# Substitutions in a minibinder against a PSMD12/CSN4-like domain

The target was the PSMD12/CSN4-like N-terminal domain-containing protein from Pentapetalae.

Target sequence: MESVFASASTITDQRQKIEQYKHILSSVISSNDIVQAKKFIDHMLSDDVPLVVSRQLLQTFAHELGRLEPETQKEIAHYTLSQIQPRVVSFEEQRETC

Starting binder sequence: MSRRREEKEFRNLRRVAEFLRRLARRDGLDAEVFLYHIREALEEAYYIIDSGPADRRTISSILEIIVDFLLILLELRKRR

Predicted complex (target, then binder):
Amino acid sequence: MESVFASASTITDQRQKIEQYKHILSSVISSNDIVQAKKFIDHMLSDDVPLVVSRQLLQTFAHELGRLEPETQKEIAHYTLSQIQPRVVSFEEQRETC
Amino acid sequence: MSRRREEKEFRNLRRVAEFLRRLARRDGLDAEVFLYHIREALEEAYYIIDSGPADRRTISSILEIIVDFLLILLELRKRR
Repeated sequence: MESVFASASTITDQRQKIEQYKHILSSVISSNDIVQAKKFIDHMLSDDVPLVVSRQLLQTFAHELGRLEPETQKEIAHYTLSQIQPRVVSFEEQRETC
Repeated sequence: MSRRREEKEFRNLRRVAEFLRRLARRDGLDAEVFLYHIREALEEAYYIIDSGPADRRTISSILEIIVDFLLILLELRKRR
């Protein structure tokens, strides 16, 4: 999984990069693999991925979530939600230093 | 009964996400208002996911809203 992310992250053309990540997402969805889905989300939220790409892929994932098994859907929603709190804390810390 | 409560909280979360998106685009972001609303939205989102029957439409729709919150936060971080 990490080698596939590393390869996609080196693509310079934005459209080609999005298409490659869509291929990866399609594979993750069809596998119904919670671990791979969480890793995909981690990568989309990382500094390695431009915001415009993350937006496109995370929105696509949310639209296609129903293709996963129900328990997998719930786990992914819960995991994604859990990613908000650390970022709220980070935002709050930046505010306090200013 | 729980479905109707879910629908109300869901509409509220969507409205909060739209509000926060507009707020994040302005210079001079009111951090107190932003922090208050996003913390409240997190509590509601956890409640919906943890407490309700998780049908496909509900979970997909809540994930869309969660993604909106994350994208707002990513945008704010990248702007400094």

All structures and binding effects described here were predicted by computation rather than measured.

## 1. L76I

Leu76, in the binder's third helix, rested against target Phe91. Due to L76I, the predicted interaction was reinforced, and this variant became the running best. Ile76 kept the same partner. Its branching may have fitted the aromatic ring better, although the contacts alone did not explain the gain.

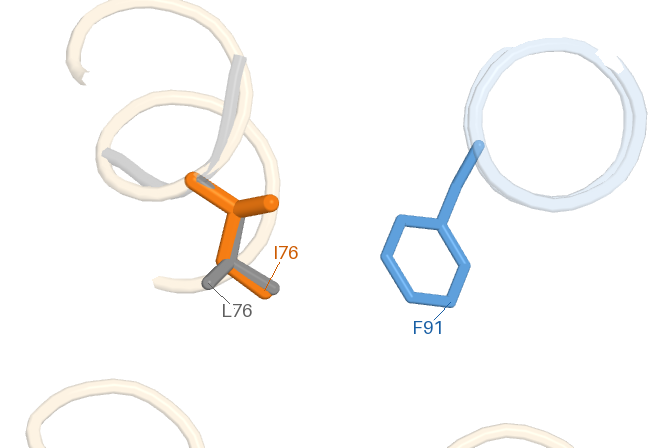
L76I beside target Phe91, with the old side chain in gray, the new one in orange and the target in blue. In every panel, a dashed line is a polar contact in that particular model; the text follows the consensus of the predictions, so the two can differ.

## 2. A31V

Ala31, in the binder's second helix, lay against target Phe91 and Arg95. The A31V variant's modelled grip on the target was far looser than before, and alanine was retained. Val31 reached both partners, but binder Leu29 and Phe34 lost contact with target Phe91. The added bulk probably kept these neighbors from closing around the ring.

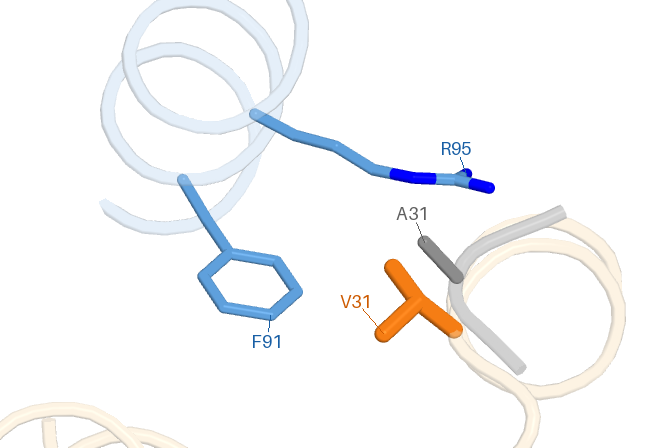
A31V with target Phe91 and Arg95.

## 3. F10Y+Y46L+K78R

Binder Phe10, in the first helix, had no persistent target contact, while Tyr46, in the second, touched target His78 and Leu81. In the third, Lys78 met target Leu51 and hydrogen-bonded to the Val49 backbone. In our computational screen, F10Y+Y46L+K78R was predicted to weaken binding greatly, and it was discarded.

Tyr10 stayed off the interface, and Leu46 kept target Leu81 but lost His78. Arg78 left target Leu51, bonded to the Ser46 and Val49 backbones and formed a salt bridge with Asp47. Lost aromatic packing at binder position 46 was a plausible cause, but it was not isolated.

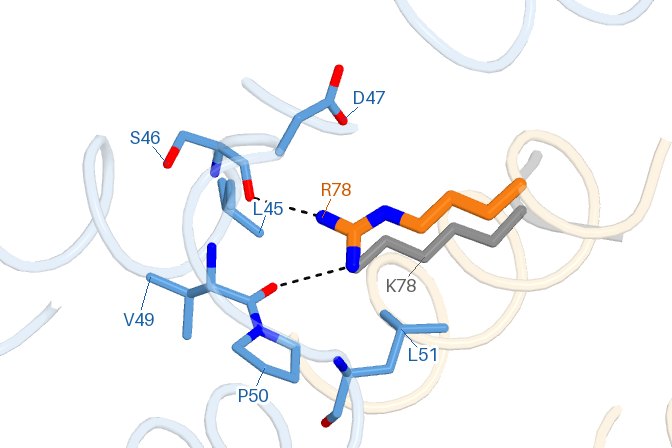
K78R with target Ser46, Asp47, Val49 and Leu51.

## 4. L71I

Leu71, in the binder's third helix, contacted target Arg55 and Gln59. In silico, the L71I variant's affinity declined relative to the running best, so leucine stayed. Ile71 reached only target Arg55, and binder Ile59 lost target Leu65, although binder Leu73 gained Val88 on the target. Branching nearer the backbone may have made it harder to span both original partners.

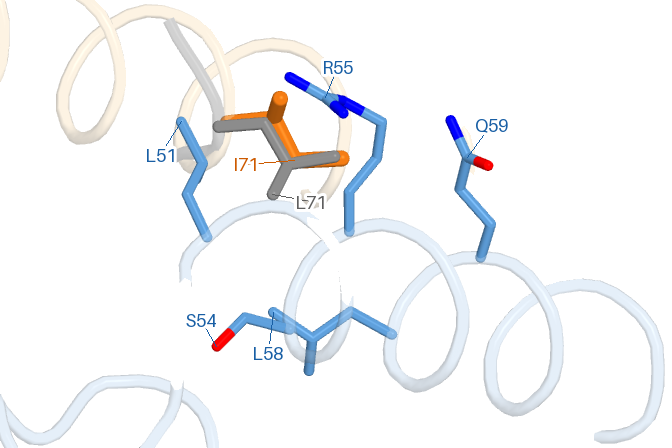
L71I with target Arg55, Leu58 and Gln59.

## 5. F34N+L42M+L71E

In the binder's second helix, Phe34 touched target Phe91 and Leu42 touched target Ile84, while in the third, Leu71 spanned target Arg55 and Gln59. F34N+L42M+L71E was predicted to make the design bind far worse and was dropped. No reliable bound arrangement emerged, so new contacts could not be assigned. Making two hydrophobic interface residues polar probably removed important packing, but the three effects could not be separated.

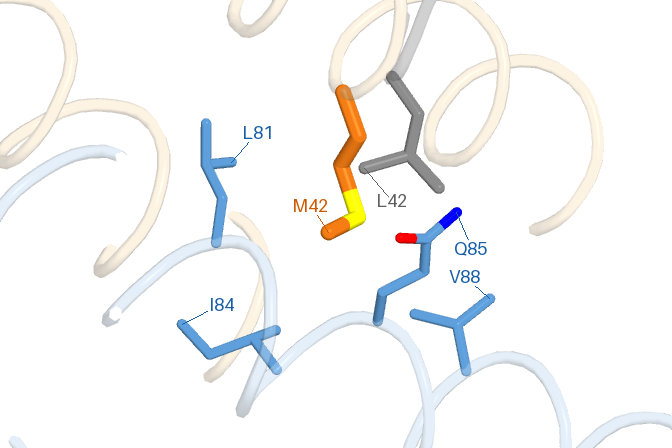
L42M with target Leu81, Ile84, Gln85 and Val88.

## 6. L63M

Leu63, in the binder's third helix, sat among target Ala62, Leu65 and Thr80. Due to L63M, the computed interaction was reinforced, and the substitution joined L76I in the running best. Met63 preserved those contacts and added target Ala77. Its longer, flexible side chain probably filled this largely nonpolar space more completely.

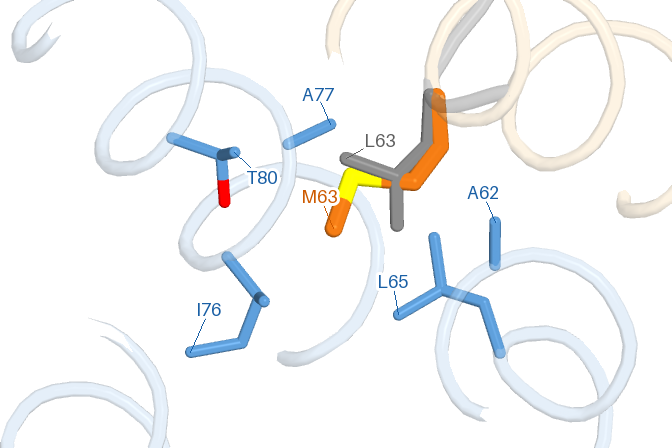
L63M with target Ala62, Leu65, Ala77 and Thr80.

## 7. R56K+S60H+R80Q

Early in the binder's third helix, Arg56 touched target Gly66 and Ser60 hydrogen-bonded to the backbone of target Ala62. The binder's terminal Arg80 lay against target Gln94 and hydrogen-bonded to it. The R56K+S60H+R80Q variant's predicted grip was tighter than before, and all three substitutions were carried forward.

Lys56 still met target Gly66, His60 kept the backbone bond while adding contact with target His63, and Gln80 only grazed target Gln94. Binder Arg39, Ile59 and Leu73 gained target Val88, Lys74 and Ile84, respectively, while binder Glu64 lost target Ala62. The helices may have settled more closely, but no single substitution could be credited.

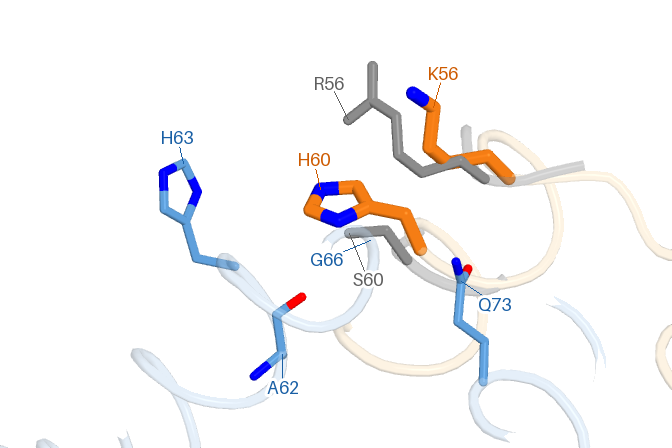
S60H and R56K with target Ala62, His63, Gly66 and Gln73.

## 8. E18A

Glu18, in the binder's first helix, made no lasting contact with the target. In our computational screen, E18A was predicted to leave binding essentially unchanged, and it was not adopted. Ala18 also found no partner, suggesting that the charge lay too far from the interface to matter.

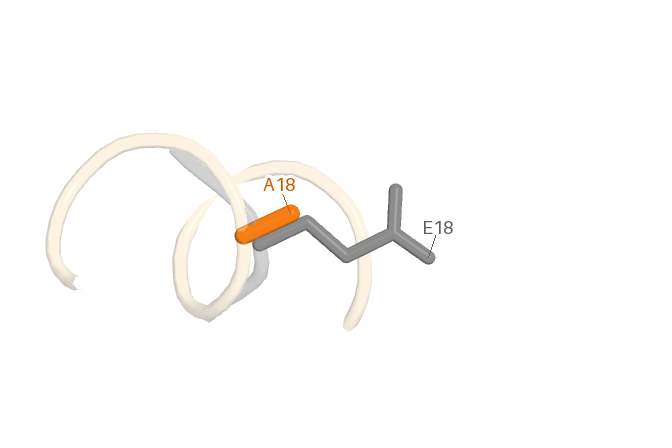
E18A, with no target residue near enough to be drawn.

## 9. L70F

Leu70, midway along the binder's third helix, nestled among target Leu45, Thr80, Gln83 and Ile84. In silico, the L70F variant's affinity declined steeply relative to the running best, which was retained. The binder could no longer be placed on the target with confidence. A rigid aromatic ring was probably a poor match for a space that accommodated leucine.

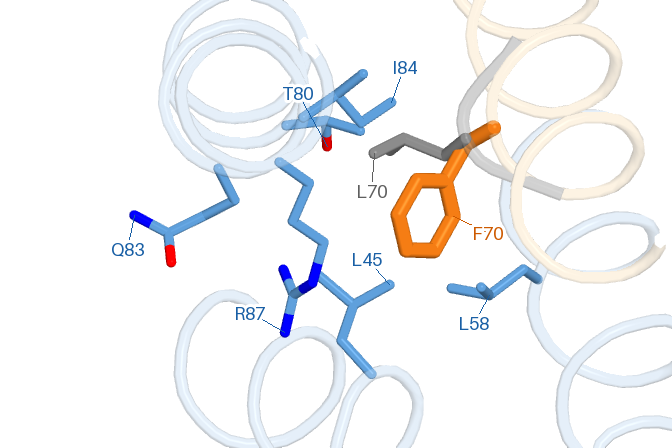
L70F with target Leu45, Thr80, Gln83 and Ile84.

## 10. L74R

Leu74, in the binder's third helix, made hydrophobic contact with target Leu45 and Leu51. L74R was predicted to make the design bind worse and was set aside. Arg74 kept target Leu51 and hydrogen-bonded to the Val49 backbone, but lost Leu45. Binder Arg39, Ile59 and Met63 also lost some packing. The new bond apparently did not repay the cost of putting a charge on a nonpolar patch.

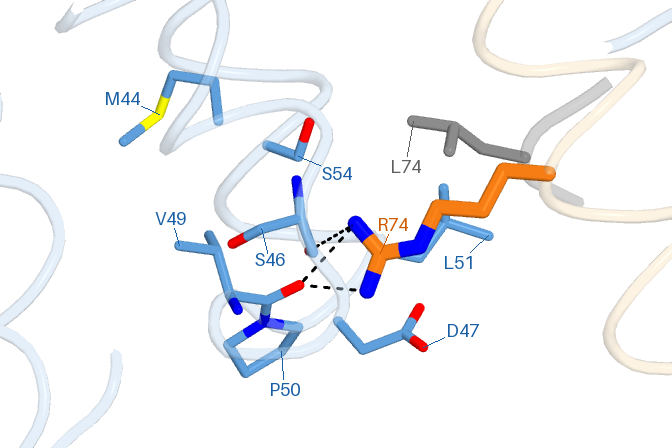
L74R with target Val49, Pro50 and Leu51.

## 11. K78M

Lys78, near the end of the binder's third helix, leaned on target Leu51. With K78M, the modelled interaction was largely undisturbed, and the running best stood. Met78 touched the same leucine, which suggested that this contact depended on the side chain's nonpolar stretch more than on its charge.

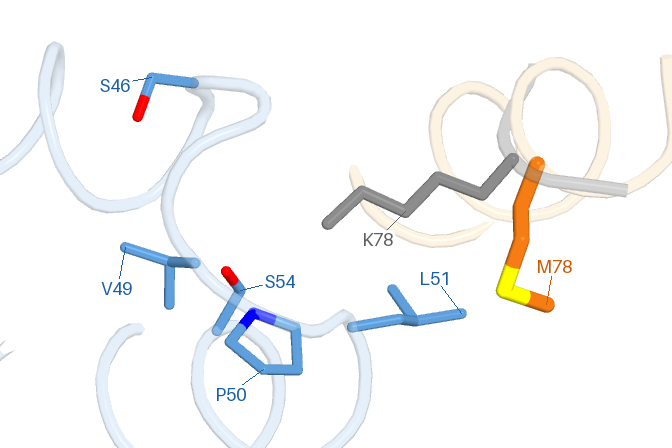
K78M with target Val49, Pro50 and Leu51.

## 12. I49P

Ile49, late in the binder's second helix, covered target Ala77, His78 and Leu81. The I49P variant's computed grip was much looser than before, so isoleucine was kept. Pro49 had no stable target contact, and the binder shifted: its Ala31 and Phe34 left target Phe91, while its Leu35 gained target Ile84 and Gln85. Proline lacks a backbone amide hydrogen and probably distorted the helix as well as removing a hydrophobic anchor.

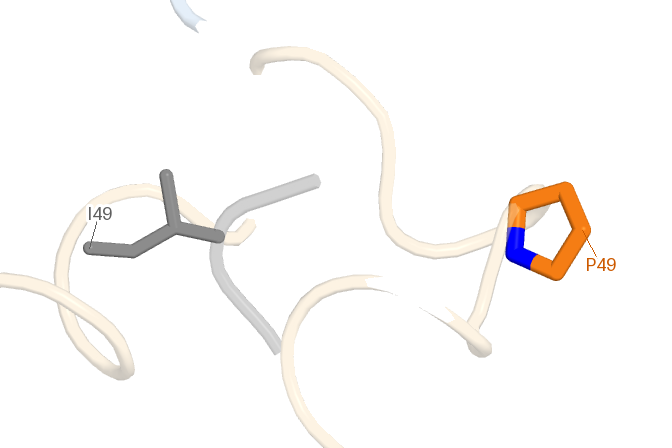
I49P, with the old binder overlaid on the new pose and no target residue near enough to be drawn.

## 13. R77K

Arg77, in the binder's third helix, formed a salt bridge with target Asp47. In our computational screen, R77K was predicted to leave binding about the same, and arginine remained. Lys77 preserved the bridge, so either positive side chain seemed adequate here.

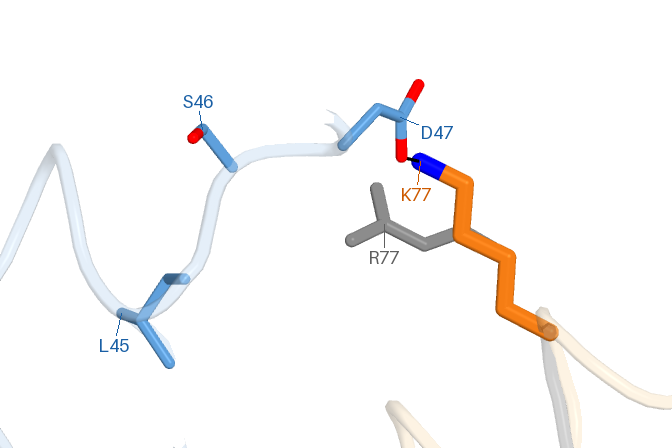
R77K with target Leu45, Ser46 and Asp47.

## 14. H60I

Binder His60 hydrogen-bonded to the backbone of target Ala62 and lay against target His63. In silico, the H60I variant's affinity was on par with the running best, which kept histidine. Ile60 gave up both contacts and touched target Gly66 instead. The new packing may have offset the loss, or the original contacts may have contributed little.

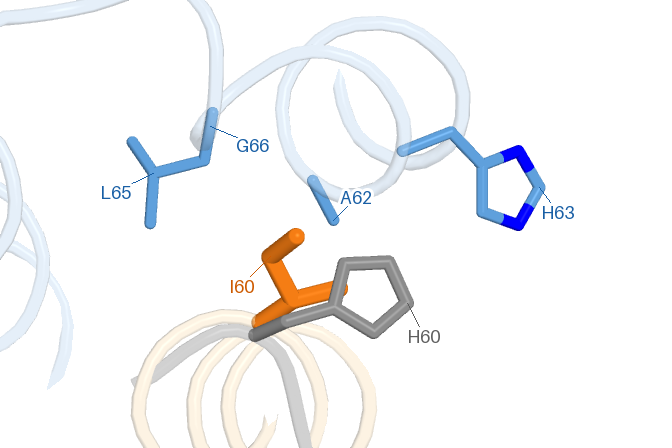
H60I with target Ala62, His63 and Gly66.

## 15. I66Y

Ile66, in the binder's third helix, contacted target Thr80 and Leu81. I66Y was predicted to make the design bind worse and was not kept. Tyr66 additionally reached target Ala77 and Ile84, but binder Arg39, Tyr46 and Met63 lost target Val88, His78 and Ala77, respectively. The large ring probably gained its contacts by crowding the surrounding interface.

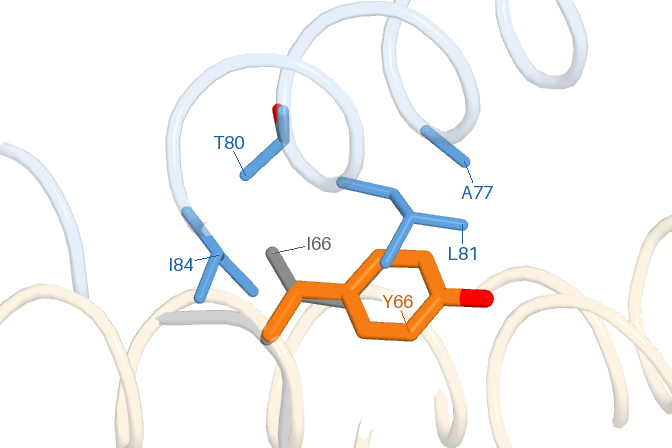
I66Y with target Ala77, Thr80, Leu81 and Ile84.

## 16. L70W

Binder Leu70 occupied the space bounded by target Leu45, Thr80, Gln83 and Ile84. Due to L70W, the predicted interaction was severely undermined, and leucine was retained. Trp70 kept target Leu45 and Ile84 but traded Thr80 and Gln83 for Arg87. Despite some new contacts elsewhere, binder Leu29, Ala31 and Phe34 all lost target Phe91. As with phenylalanine, the side chain appeared too bulky for the site.

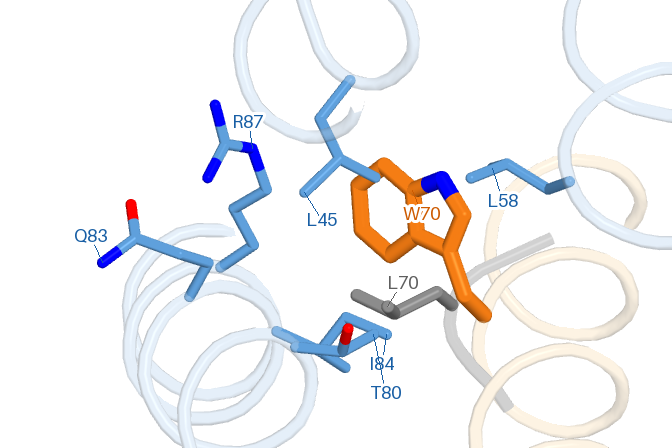
L70W with target Leu45, Thr80, Gln83, Ile84 and Arg87.

## 17. K78R

Binder Lys78, which touched target Leu51, was changed to arginine, this time alone. The K78R variant's modelled grip was neither appreciably tighter nor looser than before, and lysine stayed. Arg78 kept target Leu51 and added hydrogen bonds to the Ser46 and Val49 backbones, which may simply have replaced bonds to water. This pointed to Y46L or F10Y as the liability in variant 3, although the running best had changed since then.

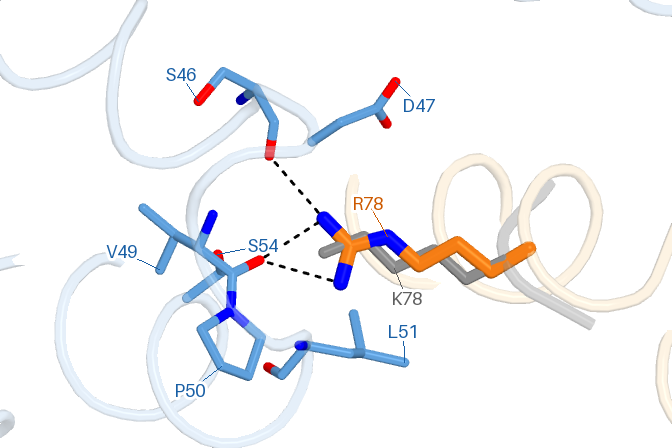
K78R with target Ser46, Val49 and Leu51.

## 18. F69V+L73S+R77K

Along the binder's third helix, Phe69 touched target Ile84, Leu73 touched target Ile84, Arg87 and Val88, and Arg77 paired with target Asp47. In our computational screen, F69V+L73S+R77K was predicted to weaken binding sharply, and it was discarded.

Val69 still met target Ile84, but Ser73 only brushed target Arg87 and Phe91. Lys77 lay against target Phe91 and formed no salt bridge. Because R77K alone had been neutral, shrinking the hydrophobic side chains was the likelier cause, though F69V and L73S were not tested separately.

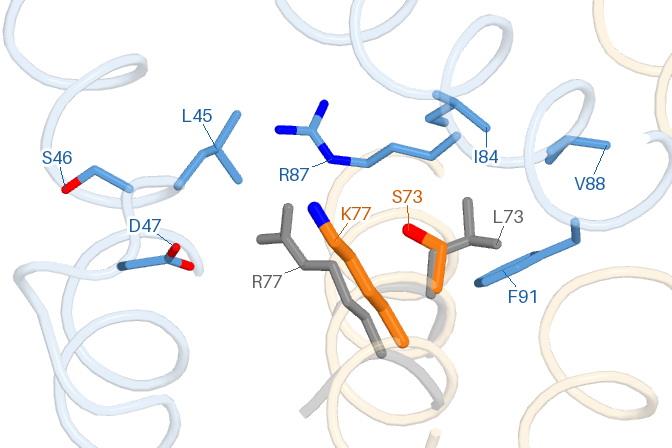
L73S and R77K with target Asp47, Ile84, Arg87, Val88 and Phe91.

## 19. Y47Q+G52A+L74R

Neither Tyr47, in the binder's second helix, nor Gly52, in the following loop, consistently touched the target, whereas binder Leu74 met target Leu45 and Leu51. Y47Q+G52A+L74R was predicted to make the design bind worse and was not adopted.

Gln47 remained out of contact, while binder Ala52 and Ile49 gained backbone hydrogen bonds to target Lys74. Binder Arg74 again exchanged target Leu45 for a bond to the Val49 backbone, and binder Leu73 lost target Ile84 and Arg87. L74R had been unfavorable alone and probably accounted for much of the decline.

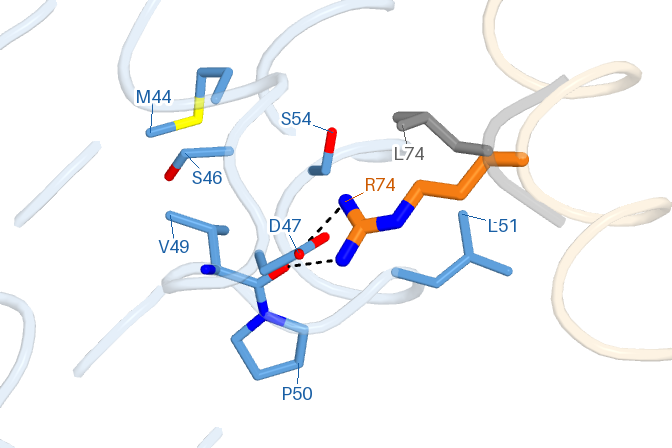
L74R with target Asp47, Val49 and Leu51.

## The resulting design and the target's preferences

The overall best was variant 7, which carried R56K+S60H+L63M+L76I+R80Q. It was predicted to bind far better than the starting design, and its interface was modelled with confidence.

Final binder sequence: MSRRREEKEFRNLRRVAEFLRRLARRDGLDAEVFLYHIREALEEAYYIIDSGPADKRTIHSIMEIIVDFLLILLEIRKRQ

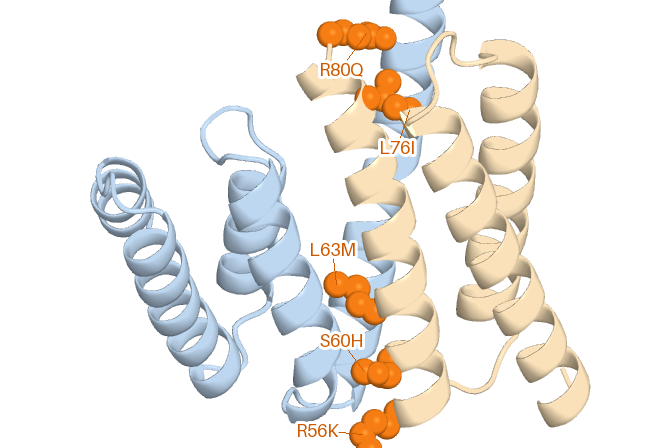
The final complex, with the target in pale blue, the binder in pale orange and the side chains that differ from the start as orange spheres.

The predictions favored a closely fitted hydrophobic face on the binder's second and third helices. At its center, binder Ile49, Ile66 and Leu70 placed aliphatic side chains along the target helix bearing Ala77, Thr80, Leu81 and Ile84, and flexible Met63 extended that packing. Leucines suited binder positions 71 and 74. Around target Phe91, the preference was for a small residue at binder position 31 and isoleucine at 76. Binder Phe34, Leu42, Tyr46, Phe69 and Leu73 probably contributed too, although they were changed only in combinations.

The margins were more tolerant. Either arginine or lysine at binder position 77 could pair with target Asp47, position 78 accepted long charged or neutral side chains, and position 60 accepted histidine or isoleucine. On the binder, the predictions argued against aromatic rings at 66 and 70, added bulk at 31, proline at 49 and arginine at 74. Overall, they favored preserving nonpolar packing over adding hydrogen bonds at its expense.